Designing an antibody against a DUF2158 protein

The target is a bacterial DUF2158 domain-containing protein, possibly just one domain of it: MAEIKVGDRVMLKSGGPVMTVNEINDNDVSCQWFEGSNIKGATFVKEVLKKYSSTVSGSGYSNFS

The binding site lies mostly on β-strands, with a short loop between two of them. The starting binder is an antibody Fv: VH: QVQLVQSGAEVKKPGSSVKVSCKASGGSLINYGASWVRQAPGQGLEWMGWIVKILGYENYAQKFQGRVIITADESSNTAYMELNSLKSEDTAVYYCAKPRPEYTSPTTFTISQILAIWGQGTMVTVSS VL: DIVLTQTPLSLPVSLGDQASISCRSSQSLLDSDGDTLLHWYLQKPGQSPKLLIYKVSNRFSGVPDRFSGSGSGTDFTLKISRVEAEDLGVYFCSQSLSLDSLTFGAGTKLELK

Modelled complex:
């Protein structure tokens, strides 16, 4: 099982945006991502996250600027 | 509590460059963004740009595009602003500033350019 | 760029007076989340700017309740119900609607008569 670390790109196992891990405290993983004019963030338990794979579409945030 | 400490005052000649540092303590600078704002003597505030290092995002005000470079170093928790091709009108106090996360629930937040935390400022004087 | 026009540029007061500062935006500051991204900063003499009011009317931590913000659309107001000596300085409005364009008003200097 691949260890999630700060800087990793992740997403919820149920789907949603590709997020970047900005902080990990035990099982709590803080993530952030772009949404419109804002940067959003949320904290998840580690078990609901999966690492982002290049075979999964999720690159829409690269055009934010 | 996050504090931002900037490098000391500089005197520069026209045509040279300056690089100002901004070190954070008591929290991560690079994860929530860092902005640079300047103020010429007797004048108002002018936003130069910002960086959100963890997201690989940086953006600059149009006026400074091509002359300003904003970077951050994760290991030292320090942001930098480099201004090139200095002119006398670049004489100003340069501030770093950052937002705080605005929590919309116990586990969700928004980061926007509501600049809650400011450094002490760095005077840069450009004279021939 | 979004232009913010502050009036007056200088506001002489006596301690205990009510003060009112206007900020007008060249366009709406309403974002897609329904927030209006107009903020107020105070710069006391010899100090860095400090956040005072965010999103029109929300007082930042530690800001006394004599400060209040209001407005909608393009017209915004900062009020101080009873000016104290520690309130003297320059007040700036600011907008943060776009990640690419953060702008400030020219400032209003609150000073003793």
């Amino acid at each position: 099982m691949a260890e999630i670390k700060v800087g990793d790109r992740v997403m919820l196992k149920s789907g949603g945006p590709v997020m970047t891990v900005n902080e990990i405290n035990d099982n709590d993983v803080s993530c952030q991502w772009f949404e419109g004019s804002n940067i959003k963030g949320a904290t998840f338990v580690k078990e609901v996250l999966k690492k982002y794979s290049s075979t999964v579409s999720g690159s829409g945030y690269s055009n934010f600027s | 509590q996050v504090q931002l400490v900037q490098s000391g005052a500089e005197v520069k000649k026209p045509g040279s460059s300056v690089k100002v540092s901004c070190k954070a303590s008591g929290g991560s600078l690079i994860n929530y963004g860092a902005s640079w704002v300047r103020q010429a003597p007797g004048q108002g505030l002018e936003w130069m740009g910002w960086i959100v290092k963890i997201l690989g995002y940086e953006n600059y005000a149009q006026k400074f595009q091509g002359r300003v470079i904003i970077t951050a170093d994760e290991s030292s928790n320090t942001a930098y602003m480099e201004l090139n091709s200095l002119k006398s009108e670049d004489t100003a106090v340069y501030y770093c500033a950052k937002p705080r996360p605005e929590y919309t629930s116990p586990t969700t937040f928004t980061i926007s350019q509501i600049l809650a935390i400011w450094g002490q400022g760095t005077m840069v004087t450009v004279s021939s | 760029d979004i232009v913010l026009t502050q009036t007056p540029l200088s506001l002489p007061v006596s301690l205990g007076d009510q003060a009112s500062i206007s900020c007008r935006s060249s366009q709406s500051l309403l974002d897609s989340d329904g927030d209006t991204l107009l903020h107020w900063y105070l710069q006391k003499p010899g100090q860095s700017p400090k956040l005072l009011i965010y999103k029109v009317s929300n007082r930042f931590s530690g800001v006394p309740d004599r400060f209040s913000g209001s407005g909608s659309g393009t017209d915004f107001t900062l009020k101080i119900s009873r000016v104290e000596a520690e309130d003297l300085g320059v007040y700036f409005c600011s907008q943060s609607l776009s990640l690419d364009s953060l702008t400030f008003g020219a400032g209003t200097k609150l000073e003793l008569k």

Binder residues are marked HC (heavy chain) or LC (light chain), and unmarked residues belong to the target. Numbering runs sequentially along each chain. All structures and binding effects here are computed, not measured. Each candidate is made from and compared with the parent, the best design so far.

1. Problem: HC Thr110 rests against Asn38 and hydrogen-bonds to Lys40. LC Asp33, near the like-charged Glu35, hydrogen-bonds to Asn38 and forms a salt bridge with Lys40. What does HC T110N/LC D33S do? Solution: The pair is predicted to be neutral, so the parent stays. HC Asn110 still bonds to Lys40, while LC Ser33 makes no lasting contact. Relief from charge repulsion may offset the lost salt bridge.

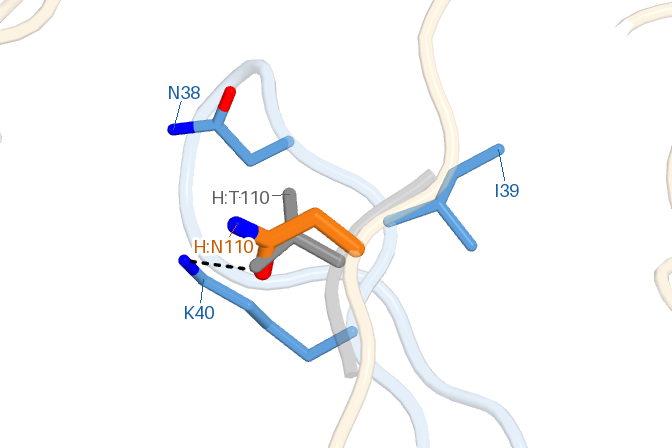
HC T110N, with the old side chain gray, the new one orange, and target Asn38, Ile39 and Lys40 blue. Dashes in these pictures mark polar contacts in a single prediction; the discussion ignores those that don't recur across predictions.

2. Problem: HC Val52 sits against Ile39. Does the longer side chain of HC V52L matter? Solution: The substitution is predicted to be neutral and is not kept. Leucine also meets Ile39, suggesting that either aliphatic residue serves.

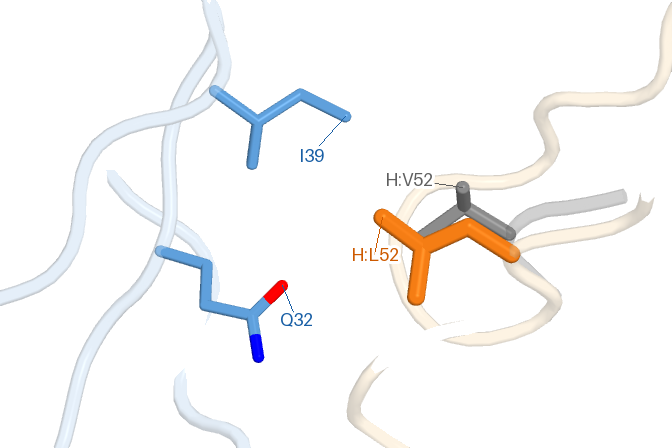
HC V52L beside target Gln32 and Ile39.

3. Problem: HC Ile54 only grazes a patch that includes Thr20, Asn22 and Gln32. What follows from HC I54H? Solution: This candidate is predicted to bind more tightly and becomes the parent. Histidine lies against Asn22 and Gln32 and hydrogen-bonds to the latter. Its polar ring probably suits these amides better than a hydrocarbon does.

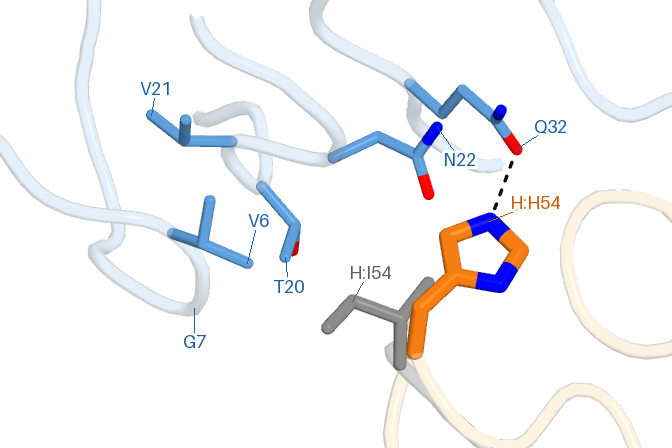
HC I54H with target Thr20, Val21, Asn22 and Gln32.

4. Problem: LC Leu37 brushes Ser37 and Asn38, and LC Leu99 contacts Phe34 and Ser37. How does LC L37S/L99R fare? Solution: Predicted binding is about the same, and the parent stands. LC Ser37 has no steady partner, while LC Arg99 keeps both of leucine's, perhaps through its aliphatic stem.

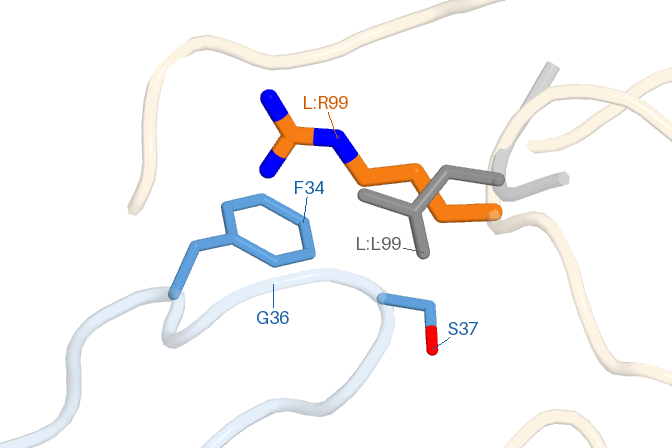
LC L99R near target Phe34, Gly36 and Ser37.

5. Problem: HC Thr108 touches Ala42, and LC Leu37 skims Ser37 and Asn38. What happens with the aromatic pair HC T108W/LC L37Y? Solution: It is predicted to be strongly deleterious and is dropped. Tryptophan reaches Trp33 as well as Ala42, but tyrosine finds no stable contact, the pose shifts, and HC His54 loses Gln32. The added bulk may not fit the original arrangement.

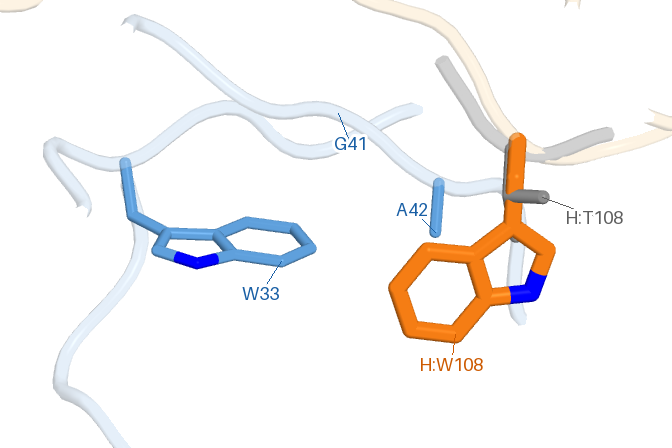
HC T108W with target Trp33, Gly41 and Ala42.

6. Problem: HC Leu55 nestles among Thr20, Gln32, Phe34 and Ile39, while LC Leu37 lies loosely by Ser37. What about HC L55I/LC L37K? Solution: The candidate is predicted to bind far more weakly and is discarded. Lysine hydrogen-bonds to Ser37, but HC Ile55 misses Ile39 and HC His54 leaves Gln32. Branching nearer the backbone may spoil the hydrophobic fit, though lysine could share the blame.

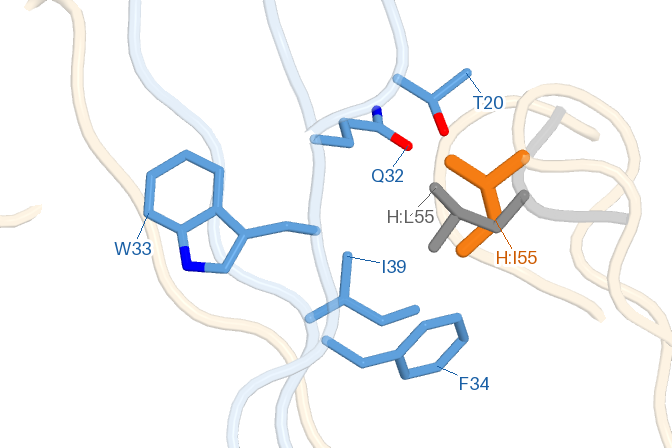
HC L55I among target Thr20, Gln32, Phe34 and Ile39.

7. Problem: HC Thr107 pairs backbone to backbone with Thr43, and LC Leu99 leans on Phe34 and Ser37. What comes of HC T107V/LC L99M? Solution: The pair is predicted to be deleterious, leaving the parent in place. Valine preserves the pairing and methionine adds Ile39, so these contacts do not explain the result. The cost may be indirect, since HC His54 loses Gln32 and HC Leu55 loses Thr20.

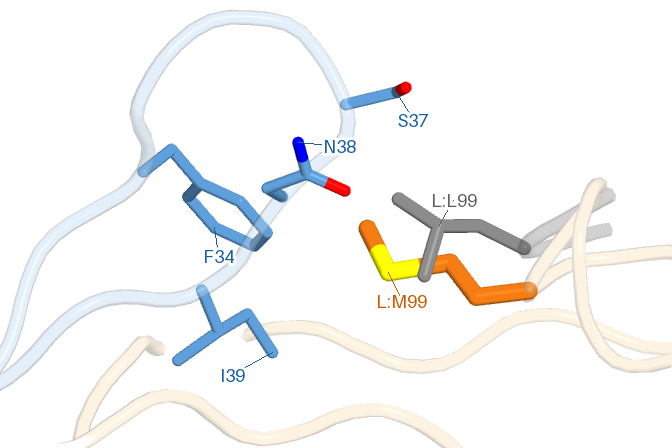
LC L99M by target Phe34, Ser37 and Ile39, with the old binder overlaid on the new pose.

8. Problem: HC Phe109 covers Gln32 and Gly41 and shares a backbone hydrogen bond with Gly41. LC Leu37 hardly reaches Ser37 and Asn38. What does HC F109W/LC L37Q bring? Solution: Tighter binding is predicted, and both substitutions carry forward. Tryptophan keeps the backbone bond and spreads over Ser30, Gly41 and Ala42, while LC Gln37 makes no persistent contact. Glycine's lack of a side chain plausibly leaves room for the broad ring, although neither substitution is tested alone.

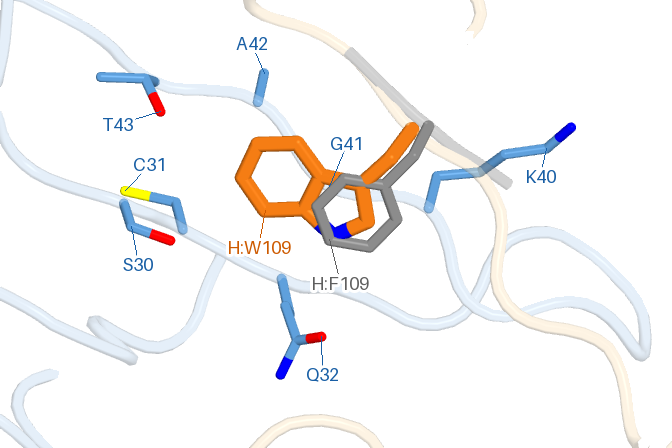
HC F109W with target Ser30, Gln32, Gly41 and Ala42.

9. Problem: HC Trp109 spans Ser30, Gly41 and Ala42, and LC Leu99 now contacts Phe34 and Ser37 through Ile39. How does HC W109Y/LC L99I compare? Solution: It is predicted to bind more weakly and is set aside. Tyrosine hydrogen-bonds to Gln32 but gives up Ser30 and Ala42. Isoleucine gains a backbone bond to Ser37 but loses Phe34 and Asn38. Reduced packing at either position could be responsible.

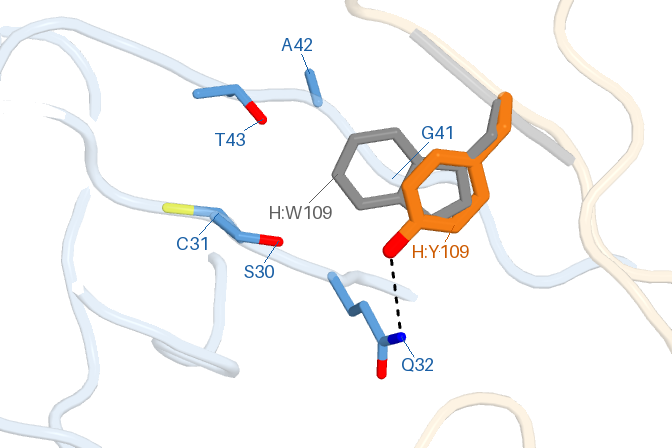
HC W109Y beside target Ser30, Gln32, Gly41 and Ala42.

10. Problem: HC Asn31 hydrogen-bonds to Asn22, and HC Ser112 has no consistent target partner. What is the effect of HC N31K/S112T? Solution: The pair is predicted to be beneficial, giving a new parent. Lysine forms a salt bridge with Glu23 and bonds through its backbone to Gln32, while threonine just grazes Asn38. LC Asp31 and LC Ser32 also gain hydrogen bonds to Asn38 and Ser37, respectively. Both the charge pairing and these distant bonds may contribute.

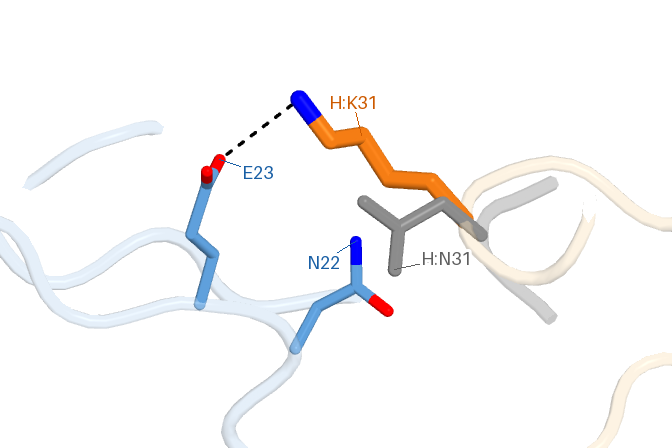
HC N31K near target Asn22 and Glu23.

11. Problem: HC Trp109 now adds a hydrogen bond with Gln32 to its packing, and LC Asp33 engages Asn38 and Lys40. Where does HC W109Y/LC D33Y lead? Solution: Much weaker binding is predicted, so neither is kept. HC Tyr109 loses Ser30 and Ala42, and LC Tyr33 merely brushes Asn38, with no salt bridge. Candidate 1 tolerates losing that bridge, so tyrosine's bulk at LC position 33 may be compounding the lost packing.

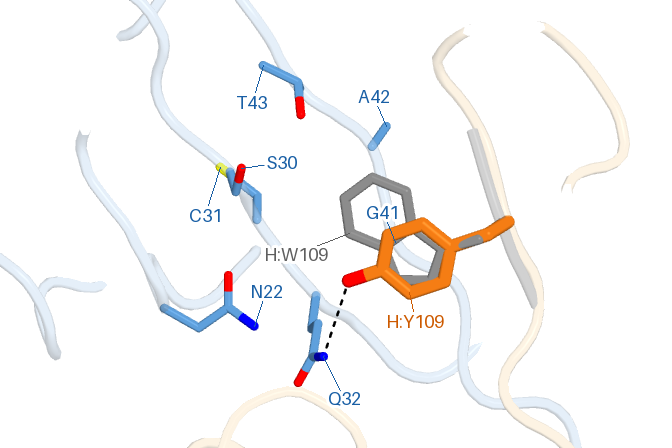
HC W109Y with target Asn22, Ser30, Gln32 and Gly41.

12. Problem: HC Tyr57 lies against Phe34, and HC Trp109 covers Ser30, Gly41 and Ala42. What does HC Y57F/W109Y do? Solution: This candidate is predicted to be deleterious, and the parent remains. HC Phe57 retains Phe34, whereas HC Tyr109 again loses Ser30 and Ala42. That recurring loss points to the smaller ring, though removing the HC Tyr57 hydroxyl may also matter.

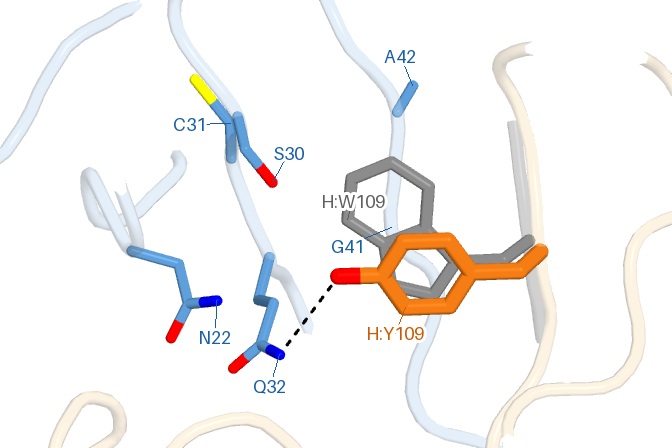
HC W109Y by target Ser30, Gln32, Gly41 and Ala42, with the old binder overlaid on the new pose.

13. Problem: HC Tyr32 makes only glancing contact with target Gln32, as does HC Thr112 with Asn38. How does HC Y32Q/T112Y fare? Solution: It is predicted to bind more tightly and takes over as parent. HC Tyr112 settles against Asn38, HC Gln32 skims Ile39, HC Trp50 gains Phe34, and HC His54 gains Thr20. Broader packing seems to outweigh the loss of the Glu23 salt bridge and the LC Ser32 bonds, with either substitution possibly responsible.

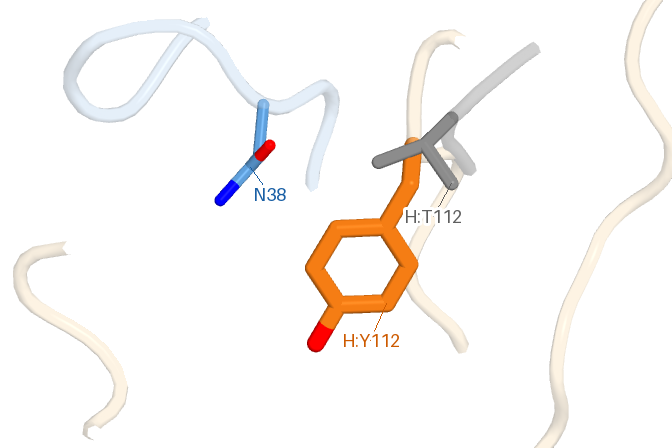
HC T112Y beside target Asn38.

14. Problem: HC Lys31 touches Asn22 and hydrogen-bonds to its backbone, while LC Leu99 contacts Phe34 and Ser37. Does HC K31L/LC L99T make a difference? Solution: The pair is predicted to be neutral and is not adopted. HC Leu31 still touches Asn22 and keeps the backbone bond to Gln32, and LC Thr99 still meets Ser37. These remaining contacts apparently suffice.

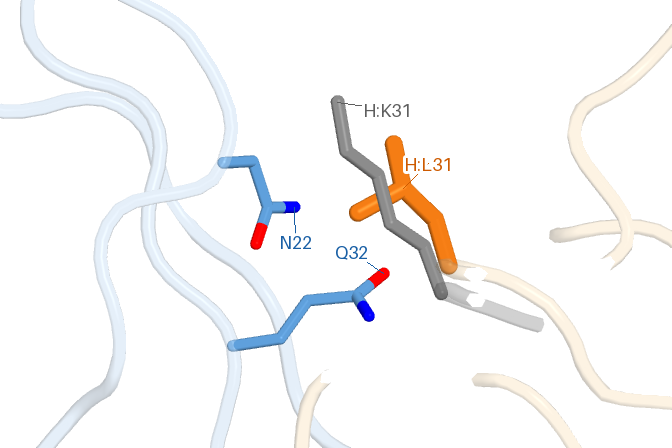
HC K31L with target Asn22 and Gln32.

15. Problem: LC Ser98 scarcely meets Ser37, while LC Leu99 bonds to it through the backbone and rests on Phe34. What results from LC S98N/L99I? Solution: Predicted binding is essentially unchanged, so the parent holds. Asparagine stays peripheral, and isoleucine keeps Ser37 but loses Phe34, which suggests that this particular contact is dispensable.

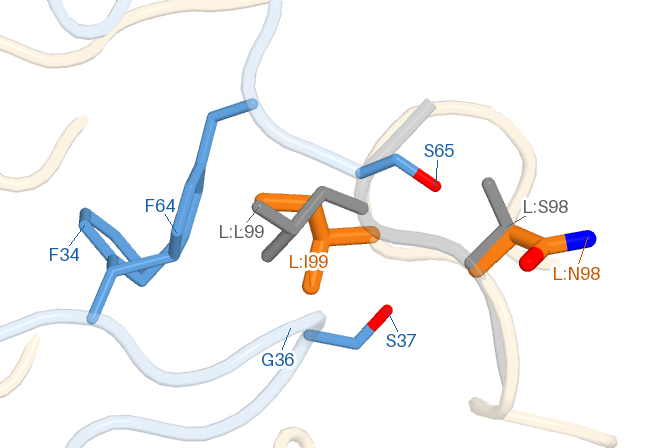
LC S98N/L99I near target Phe34, Gly36 and Ser37, with the old binder overlaid on the new pose.

The best design is candidate 13, carrying HC N31K/Y32Q/I54H/F109W/S112Y and LC L37Q. It has a confidently modelled interface and is predicted to bind far more tightly than the start: VH: QVQLVQSGAEVKKPGSSVKVSCKASGGSLIKQGASWVRQAPGQGLEWMGWIVKHLGYENYAQKFQGRVIITADESSNTAYMELNSLKSEDTAVYYCAKPRPEYTSPTTWTIYQILAIWGQGTMVTVSS VL: DIVLTQTPLSLPVSLGDQASISCRSSQSLLDSDGDTQLHWYLQKPGQSPKLLIYKVSNRFSGVPDRFSGSGSGTDFTLKISRVEAEDLGVYFCSQSLSLDSLTFGAGTKLELK

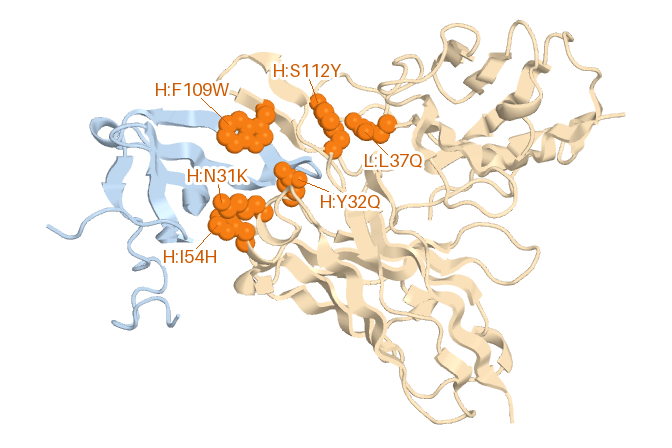
The final complex, with the target pale blue, the binder pale orange and side chains that differ from the start as orange spheres.

The predictions favor a binder whose third heavy-chain loop pairs with the target's strand, the backbones of HC Thr107, HC Trp109 and HC Ile111 bonding to Thr43, Gly41 and Ile39. Alongside it, HC Trp50, HC Val52, HC Leu55 and HC Tyr57 supply aromatic and aliphatic surfaces for Phe34 and Ile39, while HC Thr110 and LC Asp33 offer polar partners for Lys40.

The clearest preference is for histidine over isoleucine at HC 54, beside Asn22. Paired substitutions also support a broad tryptophan ring at HC 109 and tyrosine at HC 112, while HC 31 and LC 99 accept varied side chains. The changes to avoid, each seen only in combination, are tyrosine at HC 109, isoleucine at HC 55, and bulky aromatics at HC 108 or LC 33.